# Reading a nanobody interface with a MoaD/ThiS family protein

The target was a MoaD/ThiS family protein from a Nitrospirota bacterium. The modelled binding site lay mainly across its strands and neighbouring loops, where hydrophobic side chains mixed with polar and often acidic ones.

Target sequence: MSVIVLIPAVFQNITGYKEKIECSSGSILDIINQLEGAFPGISEKLVEHGNIKKFINIYINDKDIRFLSRQNTVAKDGDIIMIIPAVSEG

Starting nanobody (VHH) sequence: DVQLVESGGGLVQPGGSLRLSCAASESSFPRGMVAWYRQGPGEQRELVAVIFGEGFQWYADSVKGRFTISRDNAKNMVYLLMSNLRPEDTAVYYCNRSRSSPWGQGTQVTVSS

Predicted starting complex, target first:
């Protein structure tokens, strides 16, 4: 059983055009590290100095991690993590 | 916690269209994530499409460009519009909000020539 991470279109070139990635449960930072291990370059789009970038929103199901424990929020098996960049990425 | 009910399935020929509906049993449909899943015969349930609020939509590659997820807040409904259906889309379709929410009975979609 695993956590599903939904990859926004703007980052899919880094993930080999995979739109979802299965990761082991853990903190959001752990999950970002798993993504970086599989797809080098993705963590620099998501974090800066160990913190989630200001223009990156991350949700576990329907809850924004900024109102939980931020990058230390723990995702459990069966959770869906959504990475939603600011729309001005154009 | 909101109980969701699926409807709108049926038998359709390849290339056809169907619109599935996902309704809340409560009078208000909380803003948040709603996901459509499907399960083919002997298969694991797989994530097909997600909508969160009005601005985020996600689709599995197998349905991208053919399926559209949408929300009608006035009617408290989430829809999955399926176009250009293929036999591989044959499955029971479910909508759900979270891992702790009970699964509904689903709605059968059968695509056959």
């Amino acid at each position: 059983m695993s956590v599903i991470v939904l990859i926004p279109a703007v980052f899919q070139n880094i993930t080999g055009y995979k739109e979802k990635i299965e990761c082991s449960s853990g903190s959001i930072l752990d999950i970002i590290n798993q993504l970086e291990g599989a797809f080098p370059g993705i963590s620099e789009k998501l974090v800066e100095h160990g913190n989630i970038k200001k223009f990156i929103n991350i949700y576990i199901n329907d809850k924004d991690i900024r109102f939980l424990s931020r990058q230390n929020t723990v995702a459990k098996d069966g959770d869906i993590i959504m990475i939603i960049p600011a729309v001005s990425e154009g | 916690d909101v109980q969701l009910v699926e409807s709108g399935g049926g038998l359709v020929q390849p290339g056809g269209s169907l619109r599935l509906s996902c309704a809340a049993s409560e009078s208000s449909f909380p803003r948040g994530m709603v996901a459509w899943y499907r399960q083919g015969p002997g298969e694991q349930r797989e994530l097909v499409a997600v909508i969160f609020g009005e601005g985020f939509q996600w689709y599995a590659d197998s349905v991208k460009g053919r399926f559209t997820i949408s929300r009608d807040n006035a009617k408290n409904m989430v829809y999955l519009l399926m176009s250009n259906l293929r036999p591989e889309d044959t499955a029971v379709y479910y909508c759900n909000r979270s891992r702790s929410s009970p699964w509904g009975q689903g709605t059968q979609v059968t695509v056959s020539s």

All structures and binding outcomes here were computed, not measured. Numbering runs sequentially along each chain and follows no antibody scheme.

In the starting model, the binder's Met33, Leu47, Val50, Phe52, Phe56 and Trp58 covered a surface that included target Leu6, Tyr59, Ile80, Met82 and Ile84. In CDR3, Arg97 and Arg99 formed salt bridges with target Asp62 and Asp79, respectively. A script chose the swaps, and each variant was built on and compared with the best design so far, the current lead.

## CDR2 and its CDR1 neighbour

With phenylalanine 52 to proline adopted, the target was predicted to be held about equally tightly. In CDR2, Phe52 had rested against target Tyr59, Asp62, Met82 and Ile84, whereas proline reached only Met82. Meanwhile, binder Leu47 picked up target Leu6, and binder Arg99 shifted from target Lys76 toward Ser2 and Ile4. Those adjustments may have offset the missing ring. The starting design remained the current lead.

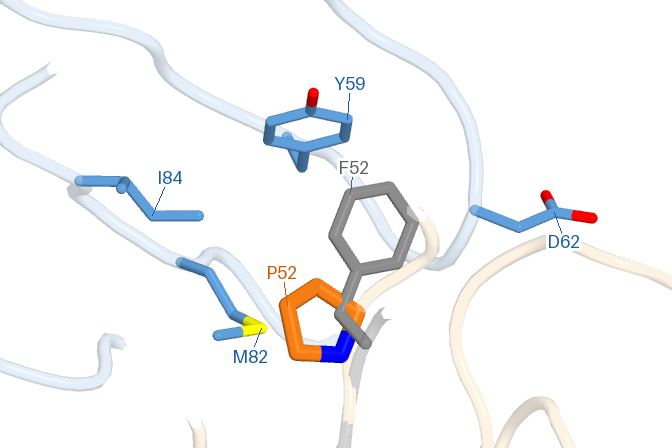
Phenylalanine 52 to proline, with the old side chain gray, the new one orange, and target Tyr59, Asp62, Met82 and Ile84 blue. Throughout, dashed lines are the polar contacts of just the one model drawn; the text follows the consensus of the predictions, so the two can differ.

The binder bearing tryptophan 58 to glutamine was predicted to engage the target less tightly than the current lead. This CDR2 tryptophan had lain against target Leu6, Glu19 and Lys20 and hydrogen-bonded to the Glu19 backbone. The variant could not be placed reliably. Glutamine can also donate a hydrogen bond, so the broad indole surface was probably what it failed to replace.

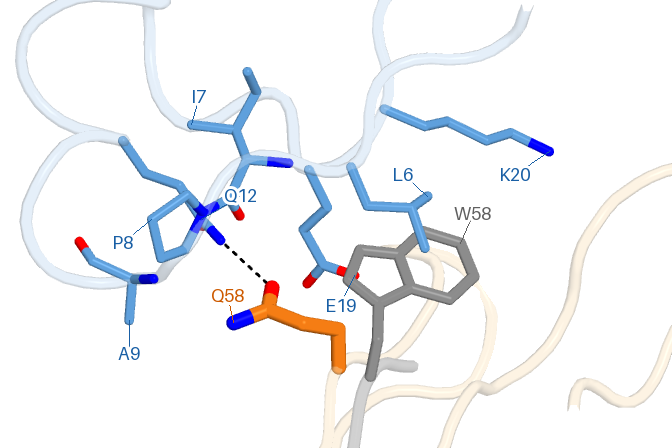
Tryptophan 58 to glutamine, among target residues including Leu6, Glu19 and Lys20.

For methionine 33 to alanine plus glycine 53 to arginine, predicted binding deteriorated. Met33 in CDR1 had contacted target Asn61, Ile80 and Met82, while Gly53 in CDR2 had no steady partner. No dependable complex emerged. Alanine may have left a gap, or arginine may have crowded the loop, but the two effects could not be separated.

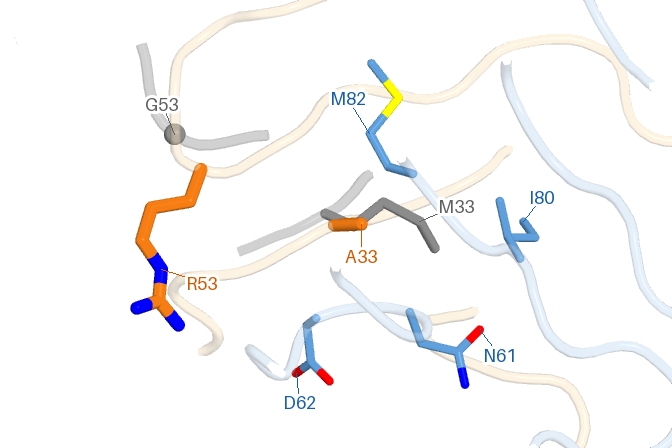
Methionine 33 to alanine and glycine 53 to arginine, with target Asn61, Asp62, Ile80 and Met82.

In the computational screen, glycine 53 to serine was predicted to strengthen binding. Neither residue made steady contact with the target. Elsewhere, binder Met33 lost its packing against target Met82, as did binder Arg99 against target Lys76 and Asp79, so the contacts did not explain the gain. Serine is less flexible than glycine and may have steadied CDR2. This variant became the current lead.

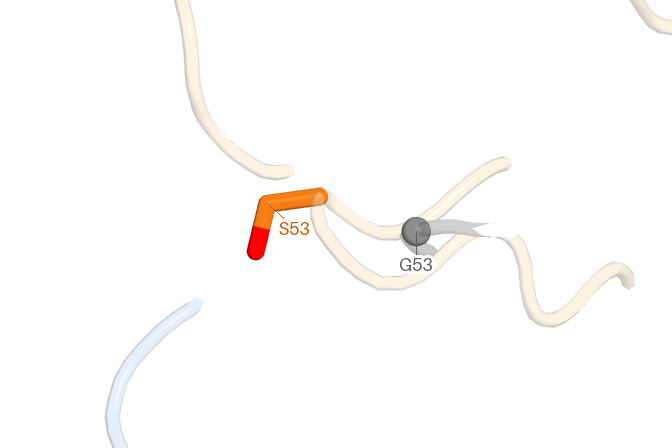
Glycine 53 to serine, with no target residue near enough to draw.

## Around the target's Asn61, Asp62 and Ile80

Carrying glycine 32 to methionine and arginine 99 to glycine, the binder was predicted to bind far worse than the current lead. Gly32 in CDR1 had only grazed target Asp62, and Arg99 at this stage just brushed target Asn61. Such light contacts hardly explained the drop, and the variant's placement was uncertain. Removing one glycine and introducing another could have disturbed the shape of either loop.

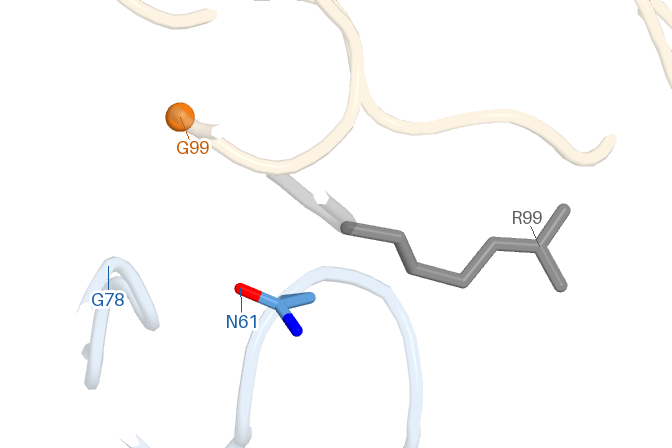
Arginine 99 to glycine, overlaid on the earlier design's pose beside target Asn61 and Gly78.

With glycine 32 to arginine and glutamate 54 to aspartate in place, the target was expected to be held far more weakly. Gly32 had sat at the edge of target Asp62, and Glu54 in CDR2 had leaned on target Tyr59. An arginine near an aspartate might suggest a salt bridge, but no trustworthy arrangement was found. Extra bulk at position 32 or shorter reach at 54 could have been responsible.

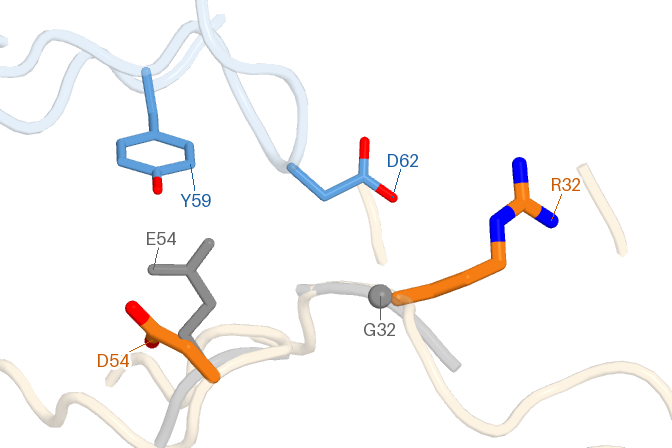
Glycine 32 to arginine and glutamate 54 to aspartate, overlaid on the earlier design's pose with target Tyr59 and Asp62.

The binder bearing methionine 33 to phenylalanine and arginine 99 to asparagine engaged the target far less tightly in the prediction. Met33 had fitted against target Asn61, Asp62 and Ile80, while Arg99 had skimmed Asn61. The model gave no convincing placement. A rigid ring may have suited that surface less well than flexible methionine, although the CDR3 swap could equally have caused the loss.

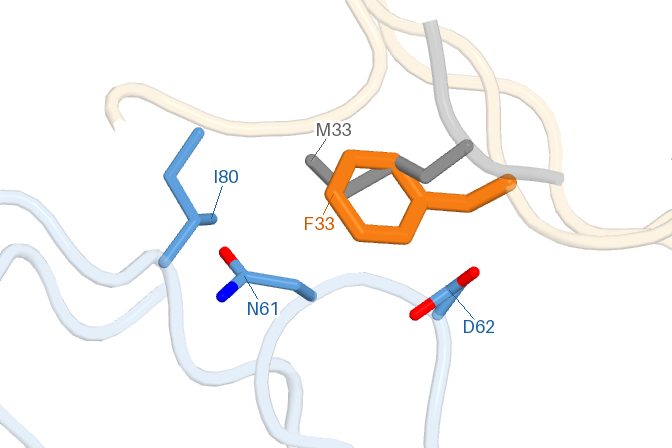
Methionine 33 to phenylalanine, beside target Asn61, Asp62 and Ile80.

For alanine 35 to isoleucine, computed binding fell relative to the current lead. This CDR1 alanine had only just reached target Ile80. A larger hydrophobic residue can fill such a gap, but the variant had no reliable bound position. Branched isoleucine perhaps needed more room than was available.

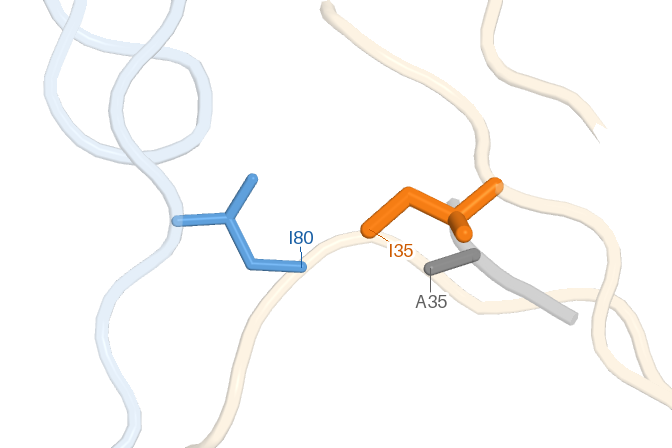
Alanine 35 to isoleucine, near target Ile80.

## CDR2 and CDR3 around the target's Tyr59 and Asn61

In the screen, phenylalanine 52 to leucine together with serine 98 to asparagine was predicted to strengthen binding greatly. Phe52 had by then packed only against target Met82, whereas leucine reached both Met82 and Tyr59. In CDR3, Ser98 had hydrogen-bonded to target Asn61 and packed against it and Ile80; asparagine merely brushed Asn61, Gly78 and Asp79.

Target Asp62 also changed partners. It lost its salt bridge with binder Arg97 but gained hydrogen bonds from the binder's Met33 backbone and from both the backbone and side chain of Ser53. The smaller leucine may have let CDR1 and CDR2 settle around that aspartate, though neither swap was tested alone. Both were carried forward with Ser53 as the current lead.

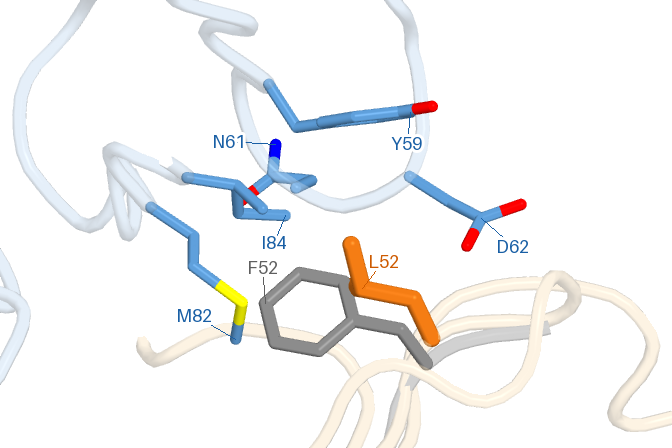
Phenylalanine 52 to leucine, with target Tyr59, Asn61, Asp62, Met82 and Ile84.

Carrying leucine 52 to valine, the binder was modelled as binding far worse than the current lead. Leucine's packing against target Tyr59 and Met82 gave way to glancing contact with Asp62 and Met82. Binder Met33 lost its backbone bond to Asp62, and binder Val50 lost Met82. Valine, shorter and branched nearer the backbone, probably could not support this arrangement. Size alone was not a rule, since proline had been tolerated before those Asp62 hydrogen bonds formed.

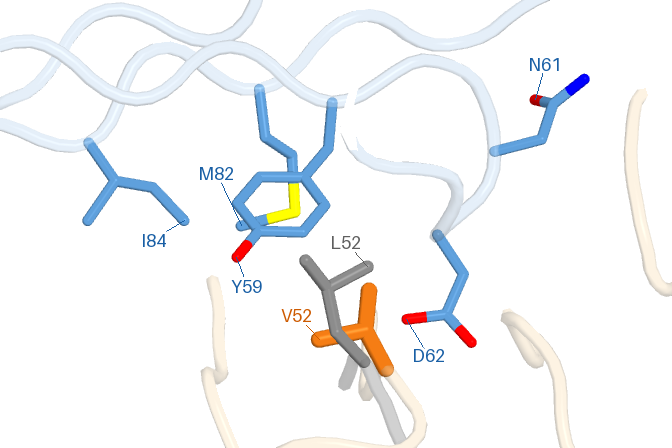
Leucine 52 to valine, among target residues including Tyr59, Asp62 and Met82.

## Along CDR1 and CDR3

With methionine 33 to histidine adopted, the predicted hold on the target was weaker. Methionine had contacted target Asn61, Asp62 and Ile80, but histidine kept only Asn61 and lost the backbone bond to Asp62. The framework's Glu46 and Leu47 gained bonds to target Lys20, and binder Phe56 moved from target Tyr59 to Met82. Binder Val50 left target Leu6, and Trp58 lost its bond to target Glu19. The polar ring seemed a poor partner for Ile80 and may have shifted the whole interface.

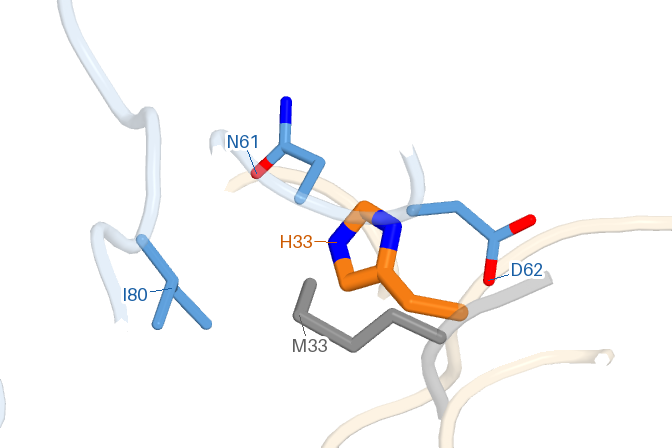
Methionine 33 to histidine, beside target Asn61, Asp62 and Ile80.

The binder bearing glycine 32 to asparagine and methionine 33 to histidine was computed to engage the target less tightly than the current lead. Asn32 packed against target Asp62, which glycine had only grazed, and His33 touched Asn61 and Asp62. Yet methionine's contact with target Ile80 and its backbone bond were missing, and binder Val50 lost target Leu6 and Met82. The new polar contacts, again including target Lys20, apparently did not compensate.

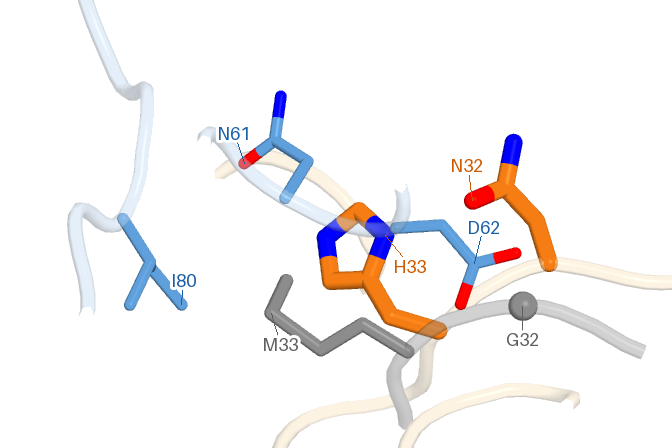
Glycine 32 to asparagine and methionine 33 to histidine, with target Asn61, Asp62 and Ile80.

For serine 28 to isoleucine, predicted binding declined. This CDR1 position had no steady target contact before or after. The hydrogen bond from binder Trp58 to the target's Glu19 backbone disappeared, but the contacts did not show how a swap in another loop would cause that.

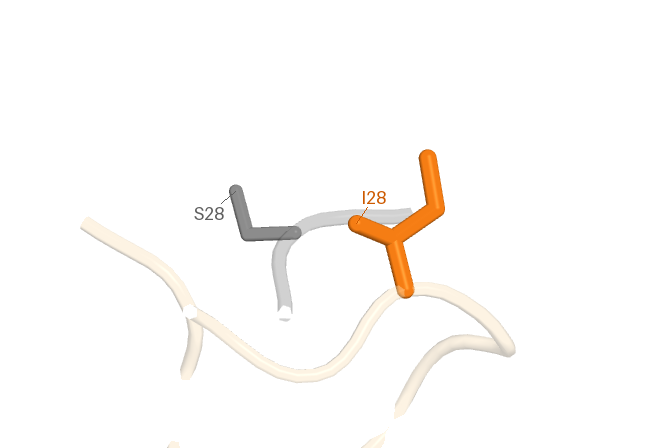
Serine 28 to isoleucine, with no target residue close enough to show.

In the screen, arginine 99 to asparagine alone was predicted to weaken binding sharply. In the current lead, Arg99 lay against target Ile4 and Gly78, hydrogen-bonded to the Ser2 backbone, and made a backbone-to-backbone bond with Gly78. The variant yielded no credible complex. Asparagine was probably too short to supply both the packing and the distant hydrogen bond.

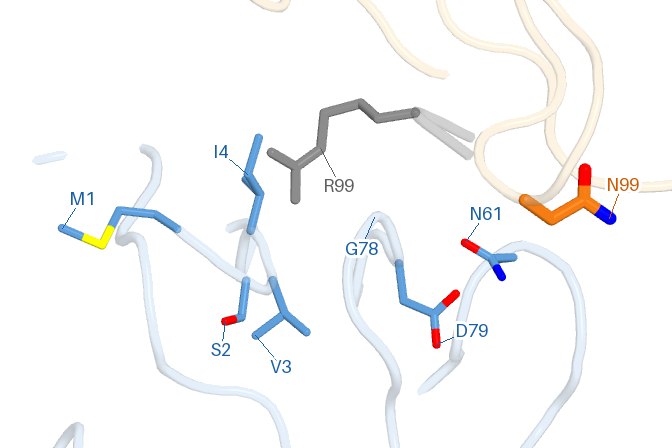
Arginine 99 to asparagine, overlaid on the earlier design's pose near target Ser2, Ile4, Gly78 and Asp79.

Carrying arginine 31 to asparagine and methionine 33 to histidine, the binder was expected to bind worse than the current lead. Position 31 in CDR1 had no steady partner with either residue. His33 touched target Asn61 and Asp62 but again lacked the Ile80 contact and the backbone bond. Binder Val50, Phe56 and Trp58 changed contacts as they had with histidine alone, suggesting that position 33 drove the result.

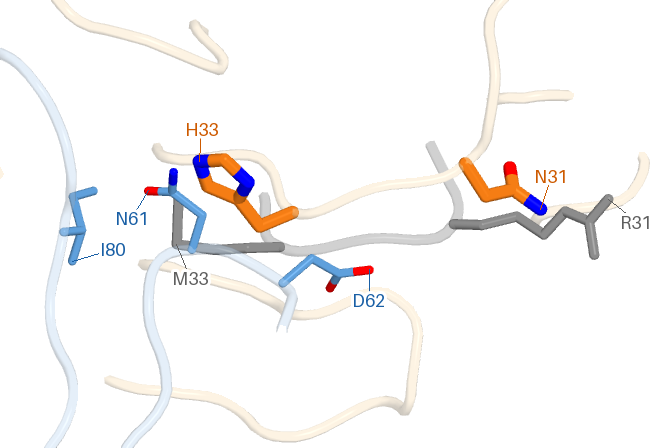
Arginine 31 to asparagine and methionine 33 to histidine, with target Asn61, Asp62 and Ile80.

With arginine 99 to serine in place, the target was predicted to be held far more weakly. Serine lost arginine's contacts with target Ser2 and Ile4 and scarcely reached Gly78, although binder Asn98 now packed there. The binder's Met33 and Trp58 hydrogen bonds also vanished, as did the contact between Val50 and target Leu6. The long arginine appeared to anchor an edge on which the wider interface depended.

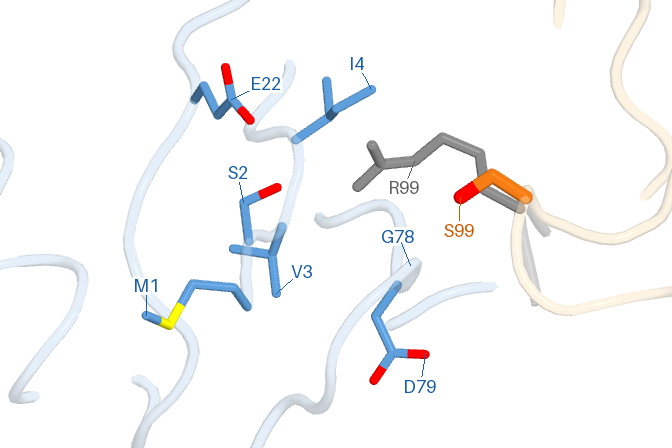
Arginine 99 to serine, among target residues including Ser2, Ile4 and Gly78.

## The whole interface

The best design overall combined glycine 53 to serine, phenylalanine 52 to leucine and serine 98 to asparagine. It was predicted to bind far better than the starting nanobody, and its interface was modelled with confidence.

Final sequence: DVQLVESGGGLVQPGGSLRLSCAASESSFPRGMVAWYRQGPGEQRELVAVILSEGFQWYADSVKGRFTISRDNAKNMVYLLMSNLRPEDTAVYYCNRNRSSPWGQGTQVTVSS

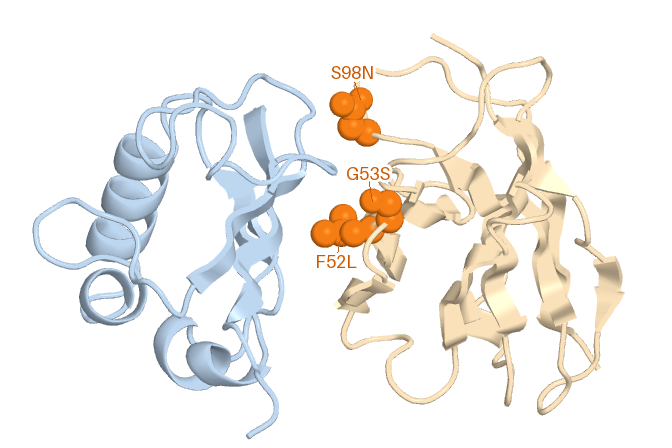
The final complex, with the target pale blue, the binder pale orange and the side chains that differ from the start as orange spheres.

The predictions favoured a binder that laid hydrophobic side chains across the target's strands. That meant flexible methionine at 33 against target Ile80, leucine at 52 against target Tyr59 and Met82, and tryptophan at 58 over target Leu6, Glu19 and Lys20. Binder Leu47, Val50 and Phe56 completed this surface but were never varied.

Around that packing, the models favoured hydrogen bonds. A small polar serine at 53 joined the Met33 backbone in holding target Asp62, while a long arginine at 99 reached the target's Ser2 backbone. Binder Asn98 belonged to the best combination, but its own contribution remained unknown.

The predictions argued against histidine at 33, valine at 52, glutamine at 58, short residues at 99 and isoleucine at 28 or 35. Replacing Gly32 also fared poorly, though only ever alongside another swap. Overall, they favoured keeping the hydrophobic fit and backbone hydrogen bonds intact over gaining a salt bridge at their expense.